# Mutating a minibinder against an Immunity protein 40 domain

The surface this binder covered lay across a helix and a sheet of its target, a bacterial Immunity protein 40 domain-containing protein. The target's first helix offered hydrophobic side chains, while the neighbouring strands added aromatic rings, small polar residues and backbone groups free to form hydrogen bonds.

Target sequence: MNELIDIYINNGFSLFKQEESTVIISTKLSMRVLDILEGLNVLVLGGDIYRKSGDDFEHTYDNWYYAGNVHSESLEVARQYLDNLKEQELYVSFVFK

Starting minibinder, 63 residues: SKARIVADLLSQMRGLEVTMIVRPLDPGGEDVTVTVIVLEDDPIIIRIAREAVRYMRENLGVQ

A model of the two together, with the target as the first chain:
């Protein structure tokens, strides 16, 4: 848990000023985040993709979700989805369980 | 703020309800309270909530 909090403190952006209780992080860091989440045995239920627009972040309406209950499967789905996005100037919010 | 980041991160976890209250202090500074309510009897969710609260108390000076 400490490692997850550390990466988000150092690299995350809160959307609180946009009236969202959401934190996002660059998709370039997504594989590192997913490796940390794998060590926590957390299900990655899905995520939403954002793009920076001026000083704010906007929804791109790209998203994915995982409806199963297998931890390794949920992470594999997330990795496959994000692998094509990690080279772009995009941001992701995750949903966990 | 660092506490806001943690509160928002925990808000991404299904089965938690997170509230953050910031109270200005005189002559300056802030008093920050983060409340985490576990909504499900799930050992993974309970562990994550416990560890995050400990992190905030020990490293960020939050209650």
């Amino acid at each position: 848990m400490n490692e997850l909090i550390d990466i988000y403190i150092n690299n995350g952006f809160s959307l609180f000023k946009q009236e969202e209780s959401t934190v996002i992080i660059s998709t370039k860091l997504s594989m590192r985040v997913l490796d940390i989440l794998e060590g926590l045995n957390v299900l990655v239920l899905g995520g939403d993709i954002y793009r920076k627009s001026g000083d704010d972040f906007e929804h791109t309406y790209d998203n994915w979700y995982y409806a199963g209950n297998v931890h390794s499967e949920s992470l594999e789905v997330a990795r496959q989805y994000l692998d094509n996005l990690k080279e772009q100037e995009l941001y992701v919010s995750f949903v966990f369980k | 703020s660092k506490a806001r980041i943690v509160a928002d991160l925990l808000s991404q976890m299904r089965g938690l309800e997170v509230t953050m209250i910031v109270r200005p202090l005189d002559p300056g500074g802030e008093d920050v309270t983060v409340t985490v309510i576990v909504l499900e009897d799930d050992p993974i969710i309970i562990r994550i909530a416990r560890e995050a609260v400990r992190y905030m108390r020990e490293n960020l000076g939050v209650q």

All structures and binding outcomes here were computed, and none was measured.

The binder's first helix laid Ile5 and Leu9 against target Tyr8 and Val23, and binder Gln12 and Arg14 paired backbone to backbone with target Phe96. From the second helix, binder Tyr55 reached the target's first helix. At each step, a script mutated the best design so far, called the baseline. Mutations always refer to the binder.

## Step 1: Arg4 to Tyr, Asp8 to Tyr, Arg14 to His

With these three mutations, predicted affinity was far lower than the baseline's. Arg4 had rested on target Phe16, Asp8 had hydrogen-bonded to target Ser14, and Arg14 had lain along the target's last strand. The variant could not be placed reliably, so the cause stayed unclear.

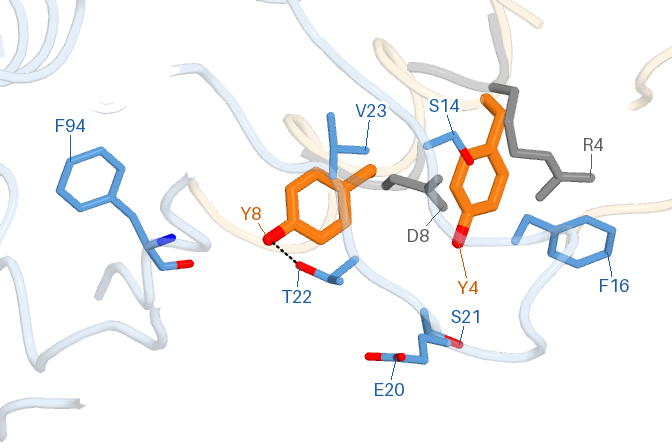
Asp8 to Tyr and Arg4 to Tyr, with old side chains gray, new ones orange, and target residues including Ser14, Phe16 and Val23 blue. Each close-up shows one of several predicted models, with close polar atoms joined by dashes; the text goes by what most predictions agree on, which may be fewer bonds.

## Step 2: Thr35 to Lys

Thr35 to Lys registered a rise in predicted affinity and entered the baseline. This position, on the binder's second strand, made no lasting contact with the target before or after, so the contacts did not explain the gain.

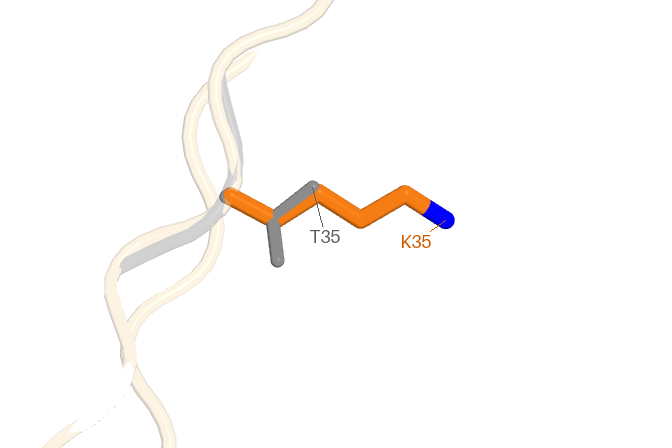
Thr35 to Lys, with no target residue near enough to draw.

## Step 3: Arg4 to Glu, Met13 to Phe, Asp31 to Ile

By the model's reckoning, this variant bound about as well as the baseline, which was retained. In the loop after the binder's first helix, Phe13 kept target Phe96 and exchanged target Lys97 for Met1 and Val42. Glu4 touched target Ser14 in place of Phe16, and position 31 stayed off the interface. Binder Gln12 gained hydrogen bonds while other first-helix residues lost packing, so gains and losses may have cancelled.

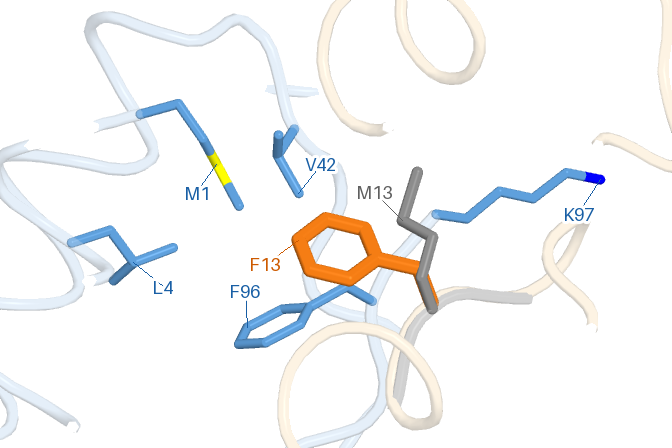
Met13 to Phe among target Met1, Leu4, Val42, Phe96 and Lys97.

## Step 4: Ile5 to Glu, Met13 to Tyr, Tyr55 to Leu

The binder took these three mutations, and a large loss of predicted binding followed. No trustworthy pose emerged. Binder Ile5 had nestled among target Tyr8, Ile9, Phe13 and Val23, where burying a charge would probably be costly. Leucine also lacked the hydroxyl that suited Tyr55 to bonding with target Asp6.

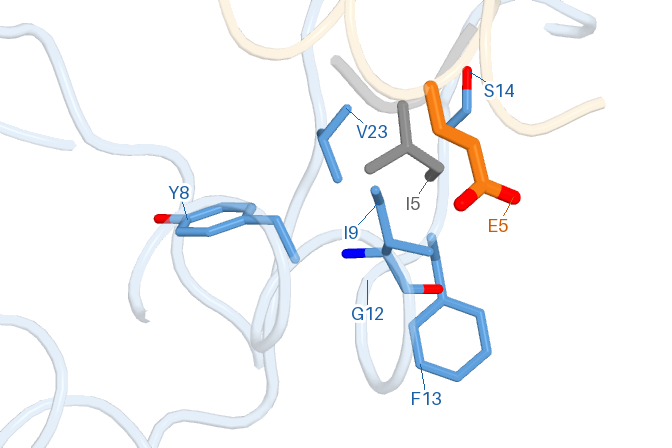
Ile5 to Glu beside target Tyr8, Ile9, Phe13 and Val23.

## Step 5: Leu9 to Ala, Ile48 to Leu, Ala52 to Thr

This variant's affinity appeared far lower than the baseline's in the prediction. Leu9 had touched target Leu4, Ile5, Tyr8, Val23 and Phe96, but alanine reached only Tyr8, plausibly leaving a hydrophobic gap. Binder Ile5 lost contacts too. On the second helix, Leu48 still met target Met1 and position 52 stayed peripheral.

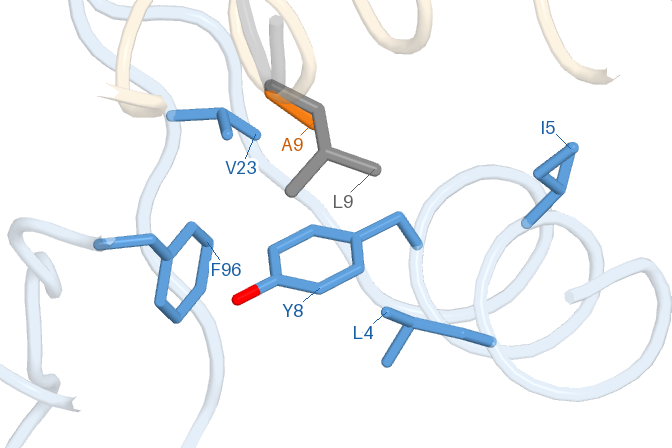
Leu9 to Ala facing target Leu4, Ile5, Tyr8, Val23 and Phe96.

## Step 6: Lys2 to Val, Gln12 to Val, Tyr55 to Thr

The computed verdict on this trio was a steep drop in affinity. Lys2 had touched target Ile9, Gln12 had paired with target Phe96, and Tyr55 had spread over the target's first helix. The shorter, beta-branched replacements may have lost reach and strained the binder's helices, but there was no reliable pose to check.

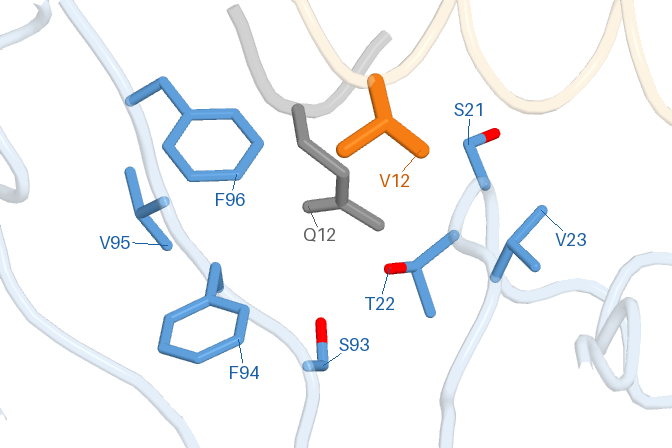
Gln12 to Val near target Thr22, Val23, Ser93 and Phe96.

## Step 7: Arg14 to Tyr, Ile44 to Tyr, Ile48 to Ala

The model judged this variant a far weaker binder than the baseline. Tyr14 lay against target Met1 and Val42, giving up arginine's packing along the target strand and its backbone bond to Phe96. Ala48 only grazed target Met1, and binder Ile5 lost packing. A new hydrogen bond from Tyr44 to the backbone of target Asn41 evidently did not compensate.

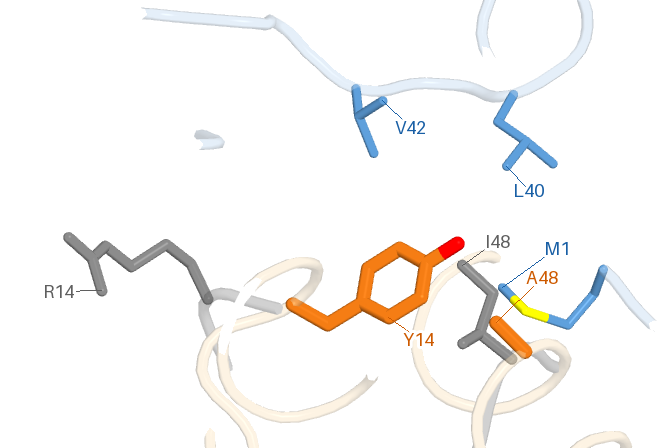
Arg14 to Tyr and Ile48 to Ala near target Met1, Leu40 and Val42, with the old binder laid onto the new pose.

## Step 8: Lys2 to Thr, Ile5 to Val, Leu10 to Met

These mutations changed the first helix, and weaker predicted binding followed. Valine, one carbon smaller than isoleucine, held only target Tyr8, suggesting that it underfilled the site. Thr2 still touched target Ile9, while Met10 lost a marginal contact with target Met1.

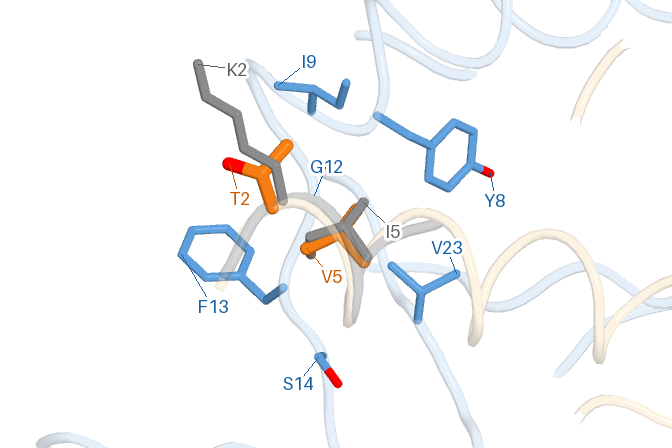
Ile5 to Val and Lys2 to Thr by target Tyr8, Ile9, Phe13 and Val23.

## Step 9: Gly29 to Ser

Predicted affinity seemed about the same with Gly29 to Ser, and the mutation was not kept. Neither residue at this loop position engaged the target steadily, which fitted the neutral result.

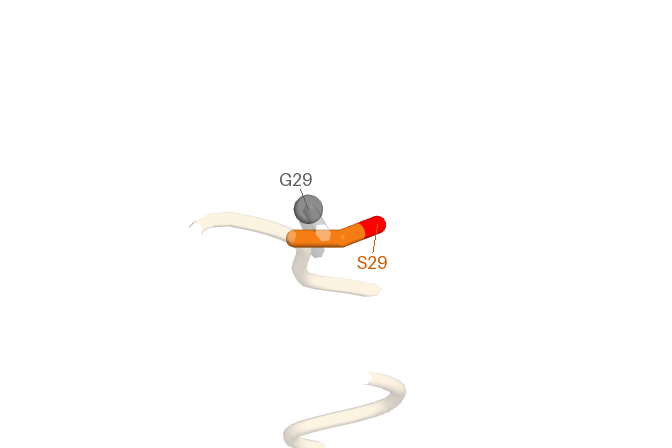
Gly29 to Ser, with no target residue within drawing range.

## Step 10: Ser11 to Arg, Met13 to Phe, Val38 to Pro

Computed affinity went up sharply for this combination, and all three mutations joined Lys35 in the baseline. Binder Phe13 settled among target Met1, Val42 and Phe96, a hydrophobic setting suited to a ring. Arg11 only brushed target Ser21, and Pro38 stayed off the interface. Binder Gln12 gained a hydrogen bond to target Thr22, although some first-helix packing was lost.

Phe13 had made the same contacts in step 3 with no net benefit. The accompanying mutations therefore seemed to matter, and none could be credited alone.

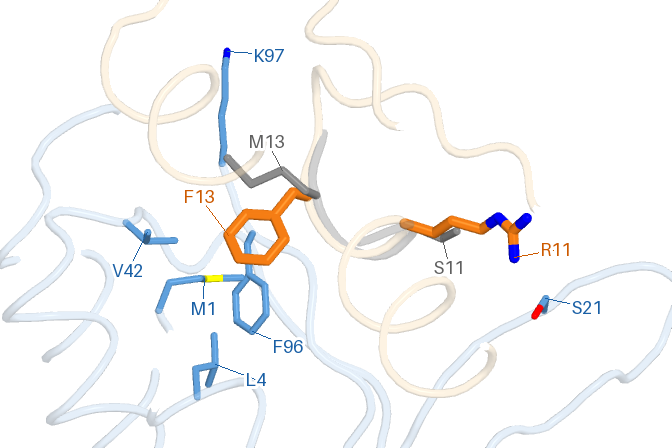
Met13 to Phe and Ser11 to Arg with target Met1, Ser21, Val42 and Phe96.

## Step 11: Asp31 to Leu

As modelled, Asp31 to Leu gave about as good a binder as the baseline, and was not adopted. It removed a charge from the second strand, at a position with no steady target contact either way.

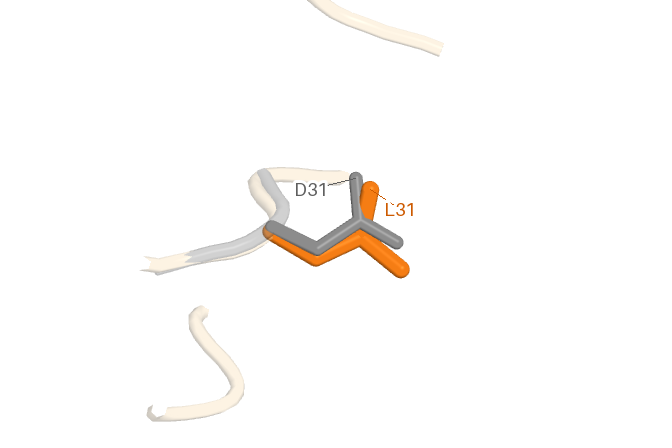
Asp31 to Leu, too far from the target for any of its residues to appear.

## Step 12: Ile5 to Trp, Asp8 to Glu, Phe13 to Val

These three mutations brought a severe impairment of predicted binding. Val13 kept target Phe96 but lost Met1 and Val42. Glu8 preserved the hydrogen bond to target Ser14 while leaving Thr22 and Val23 for Phe16. Trp5 retained all of isoleucine's partners, yet binder Gln12 lost its bond to the backbone of target Val23, hinting that the larger residues had shifted the helix.

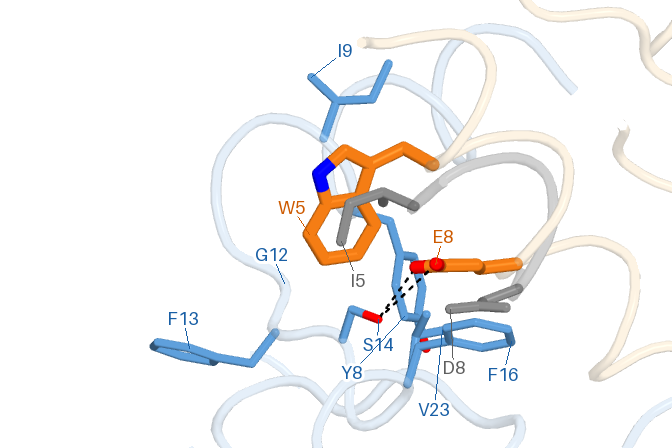
Ile5 to Trp and Asp8 to Glu against target Tyr8, Ile9, Ser14, Phe16 and Val23.

## Step 13: Lys2 to Val, Asp8 to His, Ile45 to Gln

This variant's expected affinity was lower than the baseline's. His8 kept the bond to target Ser14 and added one to the backbone of target Thr22, but binder Ile5 lost target Ile9, Gly12 and Phe13. Contacts at positions 2 and 45 were unchanged. Better contact with the sheet may have come at the expense of hydrophobic packing.

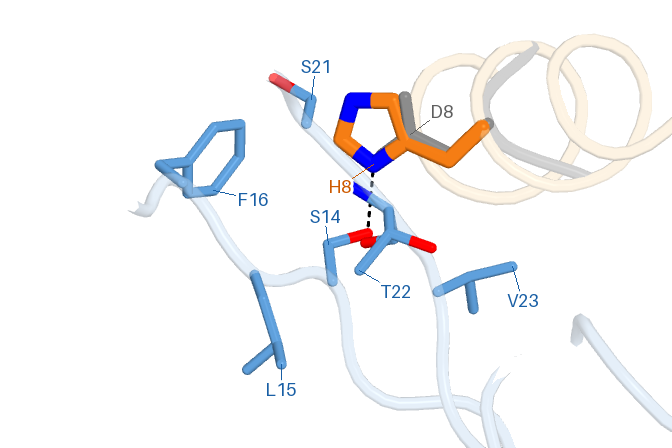
Asp8 to His beside target Ser14, Phe16, Ser21, Thr22 and Val23.

## Step 14: Ile5 to Tyr, Leu9 to Phe, Ile48 to Val

The prediction for this set pointed to reduced affinity. Tyr5 traded target Tyr8 for Ser14, Phe9 added target Met1, and Val48 kept its contact with that methionine. Binder Gln12, however, lost its hydrogen bonds to target Thr22 and Val23, perhaps because the two rings propped the helix away from the sheet.

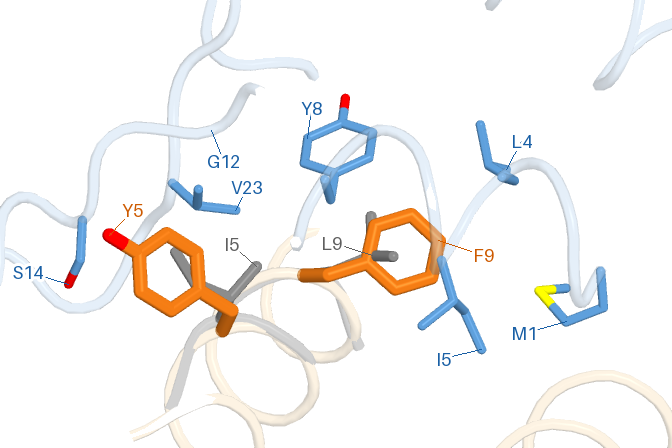
Ile5 to Tyr and Leu9 to Phe among target Met1, Leu4, Tyr8, Ser14 and Val23.

## Step 15: Arg11 to Lys

By the model's estimate, Arg11 to Lys roughly matched the baseline, so arginine stayed. Lysine kept the positive charge on the first helix and hydrogen-bonded to target Ser21, while binder Gln12 lost packing against target Val23. A bond at the rim competes with water, which may be why it added little.

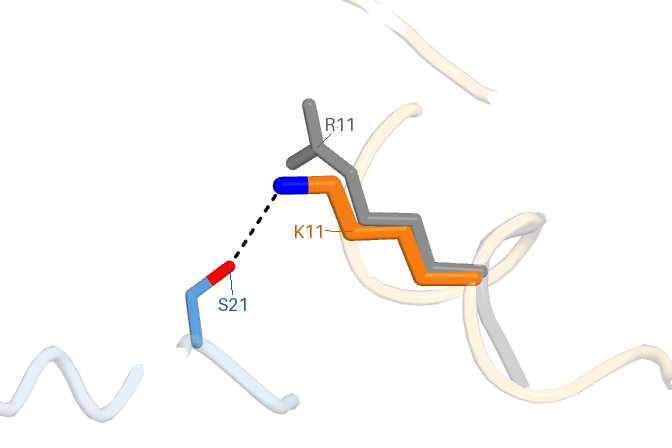
Arg11 to Lys next to target Ser21.

## Step 16: Gln12 to Trp, Arg14 to Leu, Arg47 to Ile

Three polar residues became hydrophobic, and predicted binding fell a long way. Gln12 had hydrogen-bonded to target Thr22, Val23 and Ser93, Arg14 had lain against target Val95 and Lys97, and Arg47 had bonded to the backbone of target Leu40. The replacements probably could not sustain that network, though their pose was too uncertain to interpret.

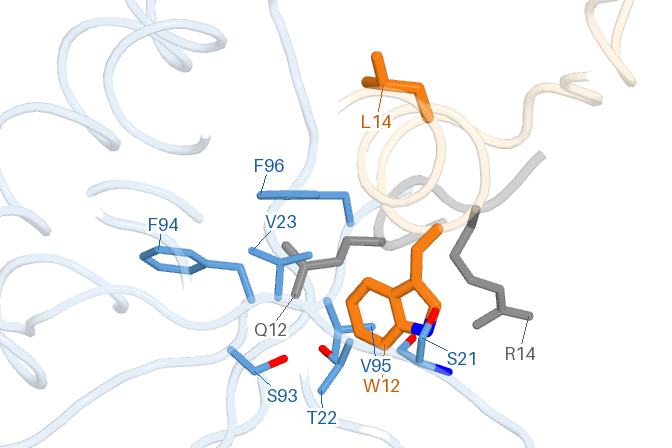
Gln12 to Trp and Arg14 to Leu near target Thr22, Val23, Ser93, Val95 and Phe96.

## The resulting design

The best design came from step 10 and carried Ser11 to Arg, Met13 to Phe, Thr35 to Lys and Val38 to Pro. It was predicted to bind far better than the start, with a confidently modelled interface.

Final sequence: SKARIVADLLRQFRGLEVTMIVRPLDPGGEDVTVKVIPLEDDPIIIRIAREAVRYMRENLGVQ

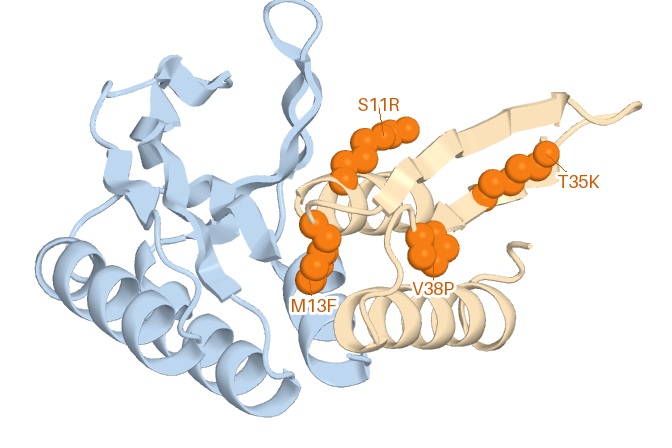
The whole final complex, with the target pale blue, the binder pale orange and side chains that differ from the start as orange spheres.

## What this target wanted from a binder

The predictions favored medium-sized aliphatic side chains, Ile5 and Leu9, against the hydrophobic patch around target Tyr8. Along the sheet, they favored a short polar Asp8 at target Ser14 and a hydrogen-bonding Gln12, which joined Arg14 in backbone pairing with target Phe96. In the best design, binder Phe13 sat between target Met1, Val42 and Phe96. Its second helix supplied Arg47 for the backbone of target Leu40, hydrophobic Ile48 for target Met1, and Tyr55 to cover the target's first helix and bond to its Asp6.

The predictions disfavored variants that shrank or enlarged binder positions 5 and 9, put a charge at position 5, or replaced Asp8, Gln12, Arg14 or Tyr55. Those mutations all came in groups, so each preference remained an inference. Additional contacts were generally a poor trade when they came with looser packing at binder Ile5 or lost hydrogen bonds at Gln12.